User: The target is a rhodanese-like domain-containing protein from Marivirga.

Target sequence: MPNYKNLTIQEFDQGIKENPEAIILDVRTPSEFASGHLEHAVNAPNISEAISSLDPEKEYFVHCRVGGRSAVTAQYLSMKGFKNINNLNDSIDNTSLKLHKSSVKVA

Starting nanobody, numbered sequentially along the chain: QVQLQESGGGLVQPGGSLRLSCAASGRTSSTYAMGWFRQAPGKGREFVASIEGIFGNADYTDSVKGRFTISRDNAKNTMYLQMNNLKPEDTATYYCARSKGHGYTSDPEEYDHWGQGTQVTVSS

The two are predicted to dock like this:
């Protein structure tokens, strides 16, 4: 049984605002992440490598582009005992939150 | 709530190296991203490097890639900037900063705590 929540974009964005200590996991490729990502998100394109650095007691908001890759990640984390996982079941393109690019901006 | 203090600046010849340190005190947390910015005379504050708190991955401005390495020692609450092959254009006041969040960012508005700055001068 999956032990994670599937959120709409409105629920996802609001949950992030309500818990500034939560960890935002962007599971897209590094190239996708560098071209624009949620402020304060961390890139975890290979969750099996990343999991040992993650605290299972924290609240997580997990997303990819449209919800497929992030749902797989959310299920994996749930199976590993993580208790508070929120998957975005929507396109991240619909977010109302601020985006950031990883490289120096071109004017 | 948190105080940041840079050290390690100085005068160096082109091609030389310096290591900057940024000691954090107060209510510190290893999960927040940290960054280095610099400001040369007559210019705005420029992003140099940032390190995210969760995995320690880093981002760099293009002009320092391959020459500068950002790192952190969580046991000492200290972030470092190793600067190799320094050039006259690296001359600036270098500031460390702590981000509002966990992922790295080049946007100075996303940093809410700043050090006092340390001068790096590379003279030919």
């Amino acid at each position: 049984m999956p032990n994670y929540k599937n959120l709409t974009i409105q629920e996802f964005d609001q949950g992030i605002k309500e818990n500034p200590e939560a960890i935002i996991l962007d599971v897209r490729t590094p190239s996708e992440f560098a071209s624009g990502h949620l402020e304060h998100a961390v890139n975890a394109p290979n969750i099996s490598e990343a999991i040992s650095s993650l605290d299972p007691e924290k609240e997580y908001f997990v997303h990819c582009r449209v919800g497929g890759r992030s749902a797989v990640t959310a299920q994996y984390l749930s199976m590993k005992g993580f208790k508070n996982i929120n998957n975005l079941n929507d396109s991240i393109d619909n977010t109302s939150l601020k985006l950031h690019k990883s490289s120096v901006k071109v004017a | 709530q948190v105080q940041l203090q840079e050290s390690g600046g100085g005068l160096v010849q082109p091609g030389g190296s310096l290591r900057l340190s940024c000691a954090a005190s107060g209510r510190t947390s290893s999960t927040y991203a940290m960054g280095w910015f610099r400001q040369a005379p007559g210019k705005g504050r420029e992003f140099v490097a940032s390190i995210e708190g969760i995995f320690g991955n880093a981002d760099y401005t293009d002009s320092v890639k391959g020459r500068f390495t950002i790192s952190r020692d969580n046991a000492k609450n200290t972030m470092y900037l190793q600067m190799n092959n320094l050039k006259p254009e690296d001359t600036a006041t270098y500031y460390c900063a702590r981000s509002k969040g966990h992922g790295y960012t080049s946007d100075p508005e996303e940093y809410d705590h700043w050090g006092q700055g340390t001068q790096v001068t590379v003279s030919s």

Advisor: All structures and outcomes here come from computation, with interfaces scored rather than tested experimentally.

User: What happens on mutating the binder's glycine 103 to aspartate?

Advisor: This mutant is far inferior by the score, so the starting design remains the current lead. Gly103, in CDR3, makes a backbone-to-backbone hydrogen bond with target His40. With aspartate, the binder cannot be placed reliably. Such a close approach may leave no room for a charged side chain.

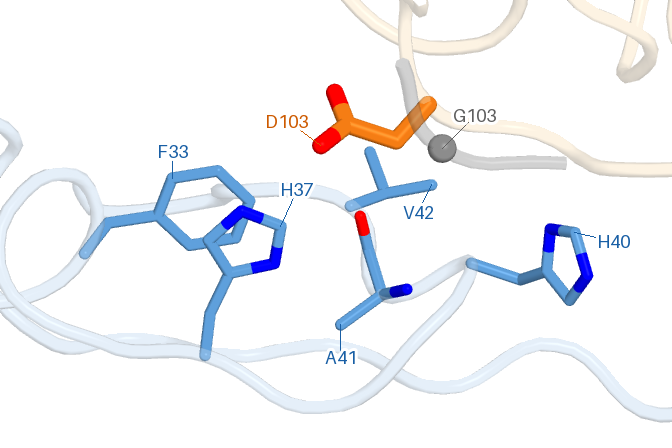
Glycine 103 to aspartate, with the old residue gray, the new one orange, and target residues including Phe33, His40 and Val42 blue. In every panel, a dashed line is a polar contact in that particular model; the description keeps to bonds found in a majority of the models.

User: And aspartate 59 to glutamate?

Advisor: It is superior by the score and becomes the current lead. In CDR2, Asp59 only grazes target Ser102 and Ser103, whereas Glu59 hydrogen-bonds to target His100, probably thanks to its extra methylene. The gain comes despite two losses: binder Gly101's backbone bond to target His40, and binder Tyr104's packing against target Phe33.

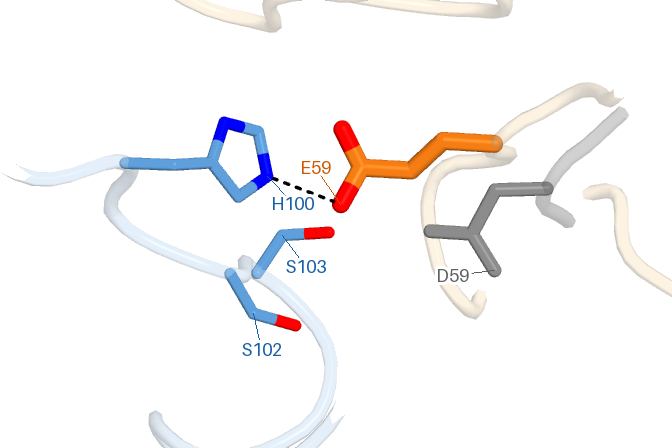
Aspartate 59 to glutamate, with target His100, Ser102 and Ser103.

User: How does tyrosine 32 to asparagine fare?

Advisor: By the score, it is inferior to the current lead. Tyr32 in CDR1 hydrogen-bonds to target Glu21, while asparagine, presumably too short, finds no lasting partner. Elsewhere, binder Tyr104 regains target Phe33, but binder Ser106 loses a hydrogen bond to the backbone of target Lys101.

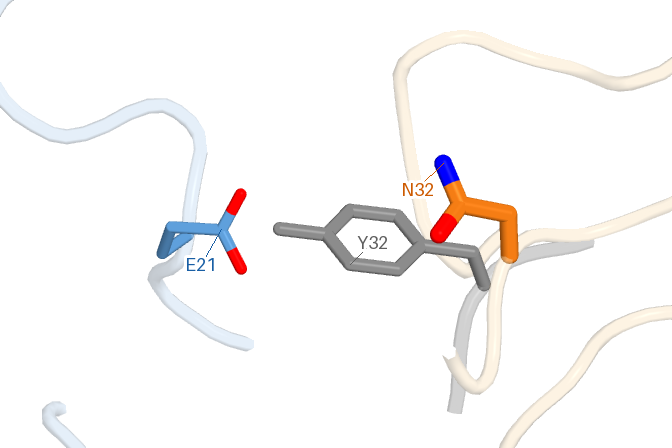
Tyrosine 32 to asparagine, with target Glu21.

User: What about threonine 31 to asparagine together with proline 108 to glutamate?

Advisor: The pair is superior by the score, and both mutations carry forward. Position 31 in CDR1 just brushes target Lys58 before and after, and position 108 in CDR3 has no consistent target contact either way. The contacts do not explain the gain, and neither mutation can be credited alone.

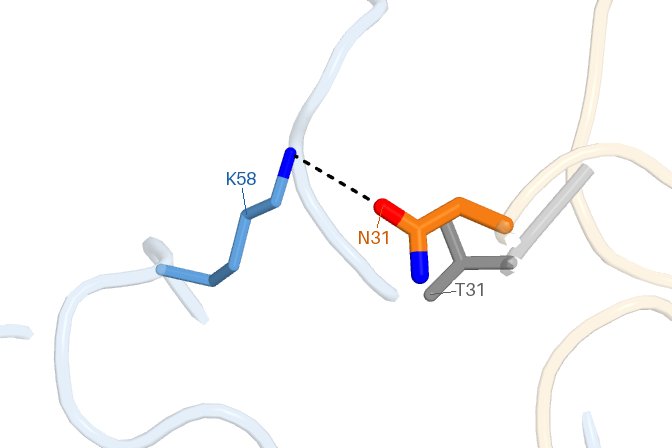
Threonine 31 to asparagine, with target Lys58.

User: What does glutamate 52 to aspartate do?

Advisor: It gives a design superior by the score, which takes over as the current lead. Both side chains rest against target Val42 from CDR2, but CDR3 gains contacts. Binder His102 hydrogen-bonds to the backbone of target Ala22, Tyr104 meets target Phe33 again, and Thr105 hydrogen-bonds to target His100. Keeping the charge on a shorter side chain may let the neighbouring loop settle closer.

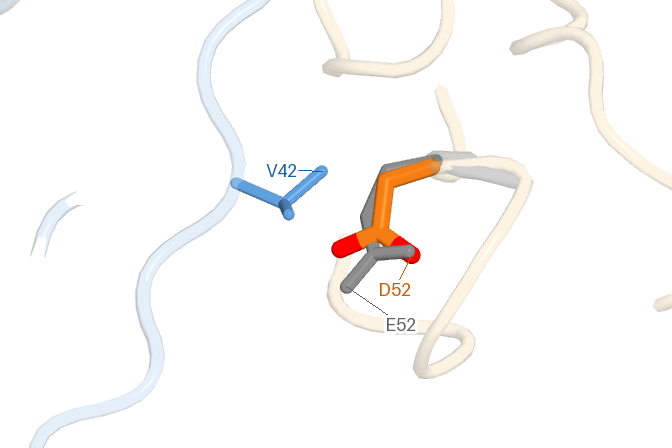
Glutamate 52 to aspartate, with target Val42.

User: And tyrosine 32 to tryptophan with asparagine 57 to aspartate?

Advisor: This mutant is superior by the score, so both mutations join the current lead. Trp32 lies against target Glu21, replacing tyrosine's hydrogen bond with packing. Position 57 in CDR2 stays in marginal contact with target Asn43. The broader ring may help, but its effect cannot be separated from that of the added charge.

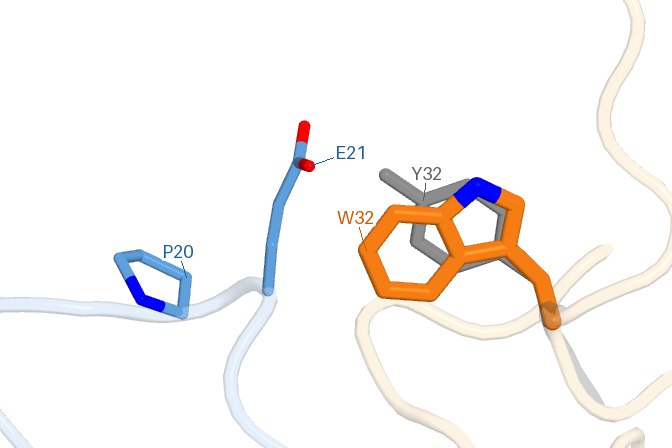
Tyrosine 32 to tryptophan, with target Pro20 and Glu21.

User: How about threonine 105 to glutamine?

Advisor: The result is inferior by the score, and threonine stays. In the current lead, this CDR3 residue hydrogen-bonds to target Glu39. Glutamine keeps that bond, but binder Glu110 loses its salt bridge to target Lys98. Accommodating the longer side chain may shift the loop enough to separate those charges.

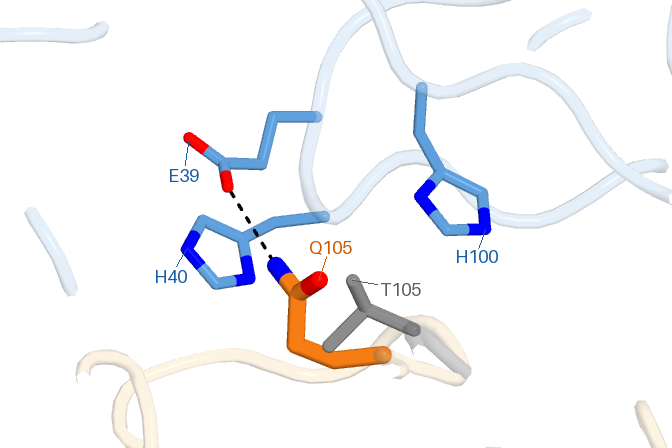
Threonine 105 to glutamine, with target Glu39, His40 and His100.

User: What comes of aspartate 52 to serine plus glutamate 110 to aspartate?

Advisor: Together they are far inferior by the score, and neither is kept. In the current lead, Asp52 contacts target Val42. Glu110 in CDR3 lies against target Glu39, despite their like charges, while hydrogen-bonding to target His40 and forming a salt bridge with target Lys98. The mutant has no dependable predicted arrangement, so the cause could be the lost charge, the shortened reach or both.

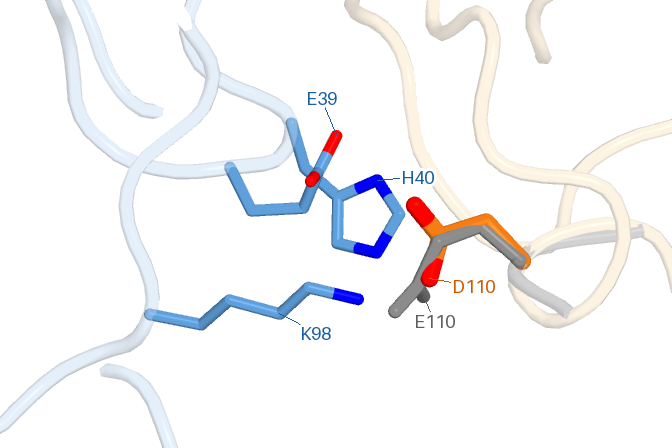
Glutamate 110 to aspartate, laid onto the earlier design's pose, with target Glu39, His40 and Lys98.

User: What about histidine 102 to arginine?

Advisor: Arginine is inferior by the score, so the current lead stands. His102 in CDR3 hydrogen-bonds to the backbone of target Glu21 and sits against target Ile23. Arg102 keeps the bond and adds a salt bridge to Glu21, but gives up the packing and brings its positive charge near target Lys58. Those costs plausibly outweigh the new ion pair.

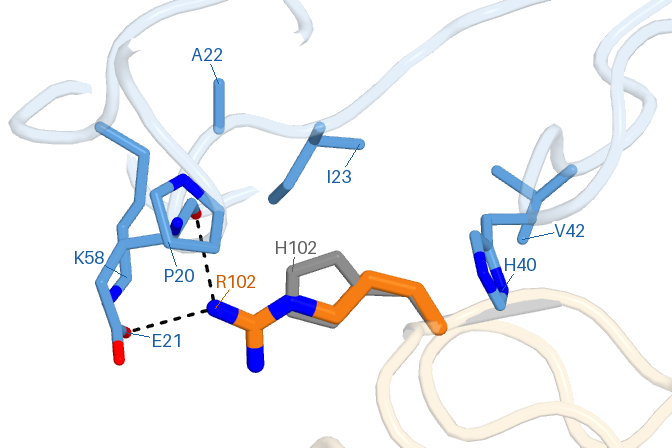
Histidine 102 to arginine, with target residues including Glu21, Ile23 and Lys58.

User: And aspartate 52 to serine with glycine 101 to aspartate?

Advisor: By the score, this combination is far inferior and is dropped. Asp52 ordinarily leans on target Val42, and Gly101 in CDR3 skims target His40. The mutant's placement is too uncertain to read contacts from. Aspartate might restrict the loop or repel target Glu39, though the serine could equally be responsible.

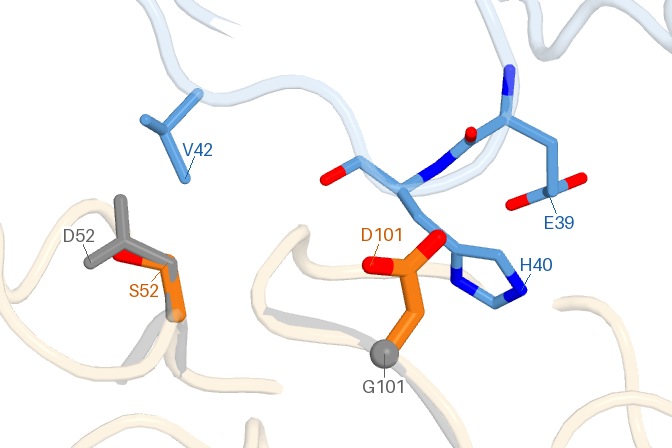
Glycine 101 to aspartate and aspartate 52 to serine, laid onto the earlier design's pose, with target Glu39, His40 and Val42.

User: How do isoleucine 54 to alanine and glutamate 110 to tyrosine fare together?

Advisor: They are far inferior by the score, leaving the current lead unchanged. Ile54 in CDR2 covers target Ile23 and Val42, a hydrophobic surface that alanine would be expected to fill poorly. Tyrosine cannot replace Glu110's salt bridge to target Lys98. No trustworthy complex emerges, and either mutation could be the reason.

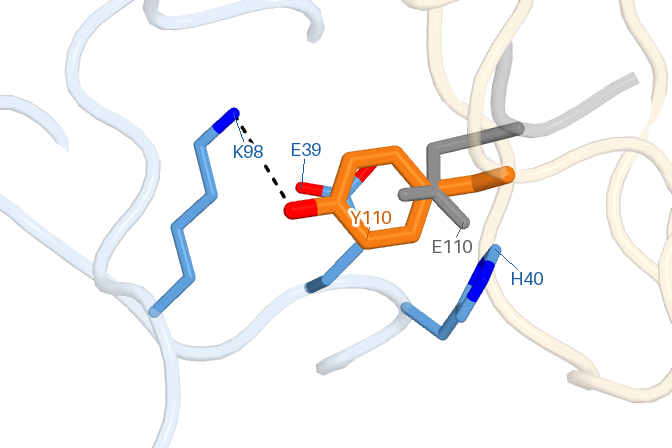
Glutamate 110 to tyrosine, with target Glu39, His40 and Lys98.

User: What about isoleucine 54 to tryptophan with phenylalanine 55 to glutamine?

Advisor: This mutant is far inferior by the score and is set aside. Next to Ile54, the binder's Phe55 nestles among target Val42, Asn43, Ala44, Ala50, Ser53 and Leu54, a largely nonpolar patch. The prediction finds no convincing fit for the mutant. Tryptophan may crowd target Ile23 and Val42, and polar glutamine may be a poor substitute for the ring, but neither effect is isolated.

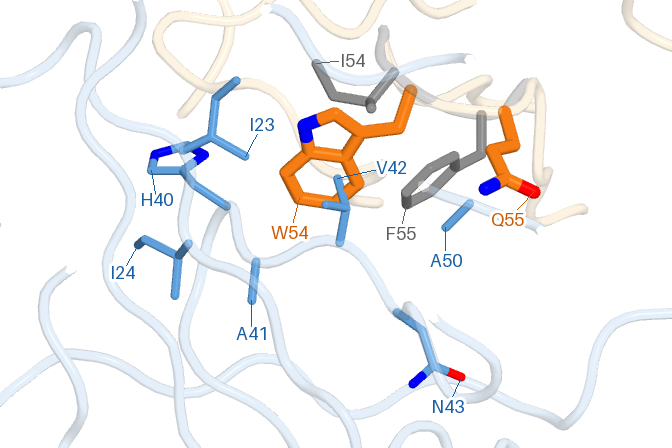
Isoleucine 54 to tryptophan and phenylalanine 55 to glutamine, laid onto the earlier design's pose, with target residues including Ile23, Val42 and Ala50.

User: What happens on reverting glutamate 59 to aspartate?

Advisor: The reversion is inferior by the score, so glutamate remains. Asp59 gives up the hydrogen bond to target His100 and instead packs against and hydrogen-bonds to target Ser103 and Val104. Glutamate now comes out ahead in two backgrounds, suggesting that reaching His100 matters more than collecting contacts near the end of the target chain.

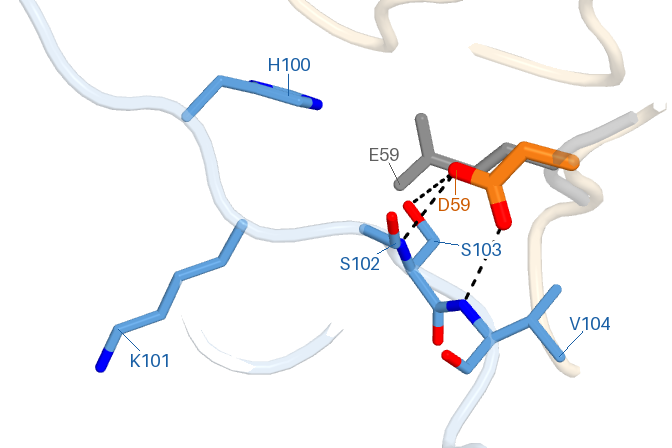
Glutamate 59 to aspartate, with target His100 through Val104.

User: And aspartate 107 to proline?

Advisor: It is about level by the score, and the current lead is retained. Asp107 in CDR3 forms a salt bridge with target Lys98 but also sits near the negative charge of target Glu39. Proline makes only glancing contact with target Lys98 and His100. Removing an attraction and a repulsion together may roughly cancel out.

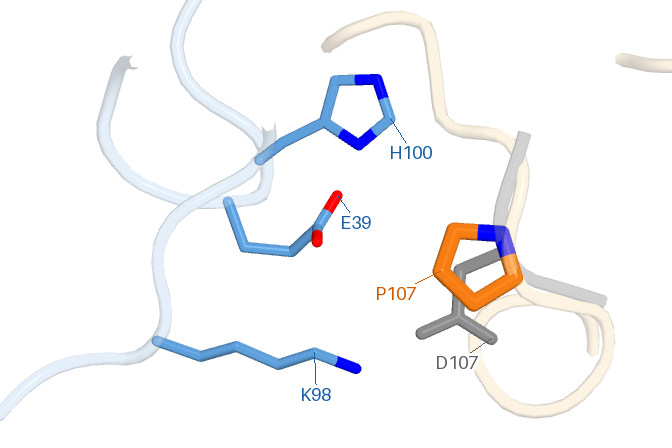
Aspartate 107 to proline, with target Glu39, Lys98 and His100.

User: How about glycine 101 to aspartate with serine 106 to glycine?

Advisor: Far inferior by the score, this pair is not carried forward. In the current lead, these CDR3 residues touch the target only lightly, Gly101 at His40 and Ser106 at His100, yet the mutant cannot be positioned with confidence. Those contacts explain little, though moving a glycine could reshape the loop. Both mutants containing Asp101 fare badly, but each carries a second mutation.

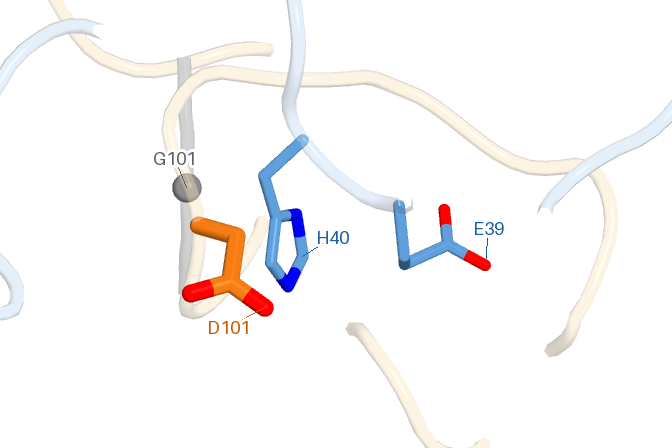
Glycine 101 to aspartate, laid onto the earlier design's pose, with target Glu39 and His40.

User: What does glutamate 110 to aspartate do by itself?

Advisor: It is far inferior by the score, so Glu110 stays. Asp110 still contacts target His40 and remains near the like charge of target Glu39, but loses the hydrogen bond to His40 and the salt bridge to target Lys98. Binder Glu59 and Thr105 also lose their bonds to target His100 and Glu39, respectively, while binder Asp107 moves from Glu39 to engage His100. The shorter acid seems to keep the repulsion without reaching its partners. This mutation could alone account for the earlier result alongside Ser52.

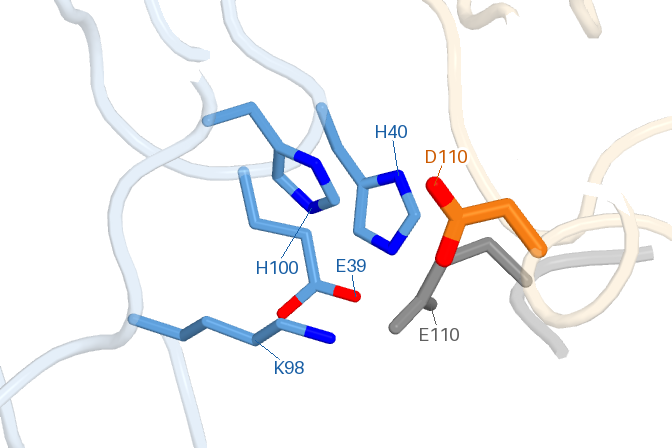
Glutamate 110 to aspartate, with target Glu39, His40, Lys98 and His100.

User: Which design is best overall?

Advisor: The current lead, which is far superior to the start by the score and has a confidently predicted interface. It carries threonine 31 to asparagine, tyrosine 32 to tryptophan, glutamate 52 to aspartate, asparagine 57 to aspartate, aspartate 59 to glutamate and proline 108 to glutamate.

Final sequence: QVQLQESGGGLVQPGGSLRLSCAASGRTSSNWAMGWFRQAPGKGREFVASIDGIFGDAEYTDSVKGRFTISRDNAKNTMYLQMNNLKPEDTATYYCARSKGHGYTSDEEEYDHWGQGTQVTVSS

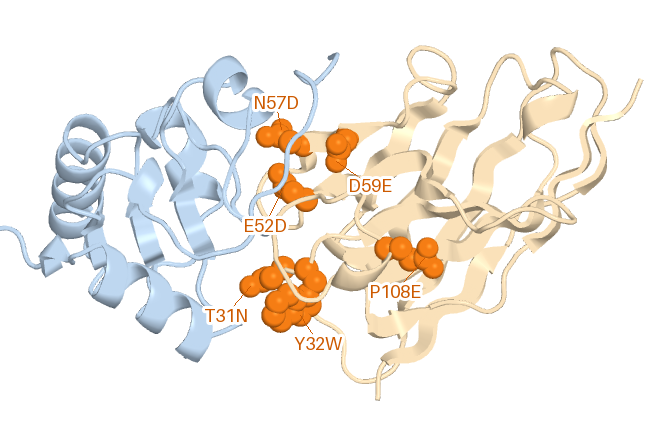
The whole final complex, with the target pale blue, the binder pale orange and side chains that differ from the start as orange spheres.

User: What does this target want from a binder?

Advisor: The predictions favor hydrophobic side chains in CDR2, with Ile54 on target Ile23 and Val42, and Phe55 on the patch around target Ala44, Ala50 and Leu54. In CDR3, they favor Gly103 pairing with the backbone of target His40, flanked by rings: His102 on target Ile23 and Tyr104 on target Phe33. Compact Thr105 suits target Glu39, and an aromatic residue at binder position 32 suits target Glu21.

Acid length matters too. The predictions prefer short aspartate at binder position 52, but glutamate at 59 to reach target His100, and especially at 110 to reach target His40 and Lys98.

They argue against aspartate at binder positions 103 and 110, asparagine at 32, arginine at 102 and glutamine at 105. Replacing the binder's Ile54, Phe55 or Gly101 also looks risky, though that evidence comes only from paired mutations.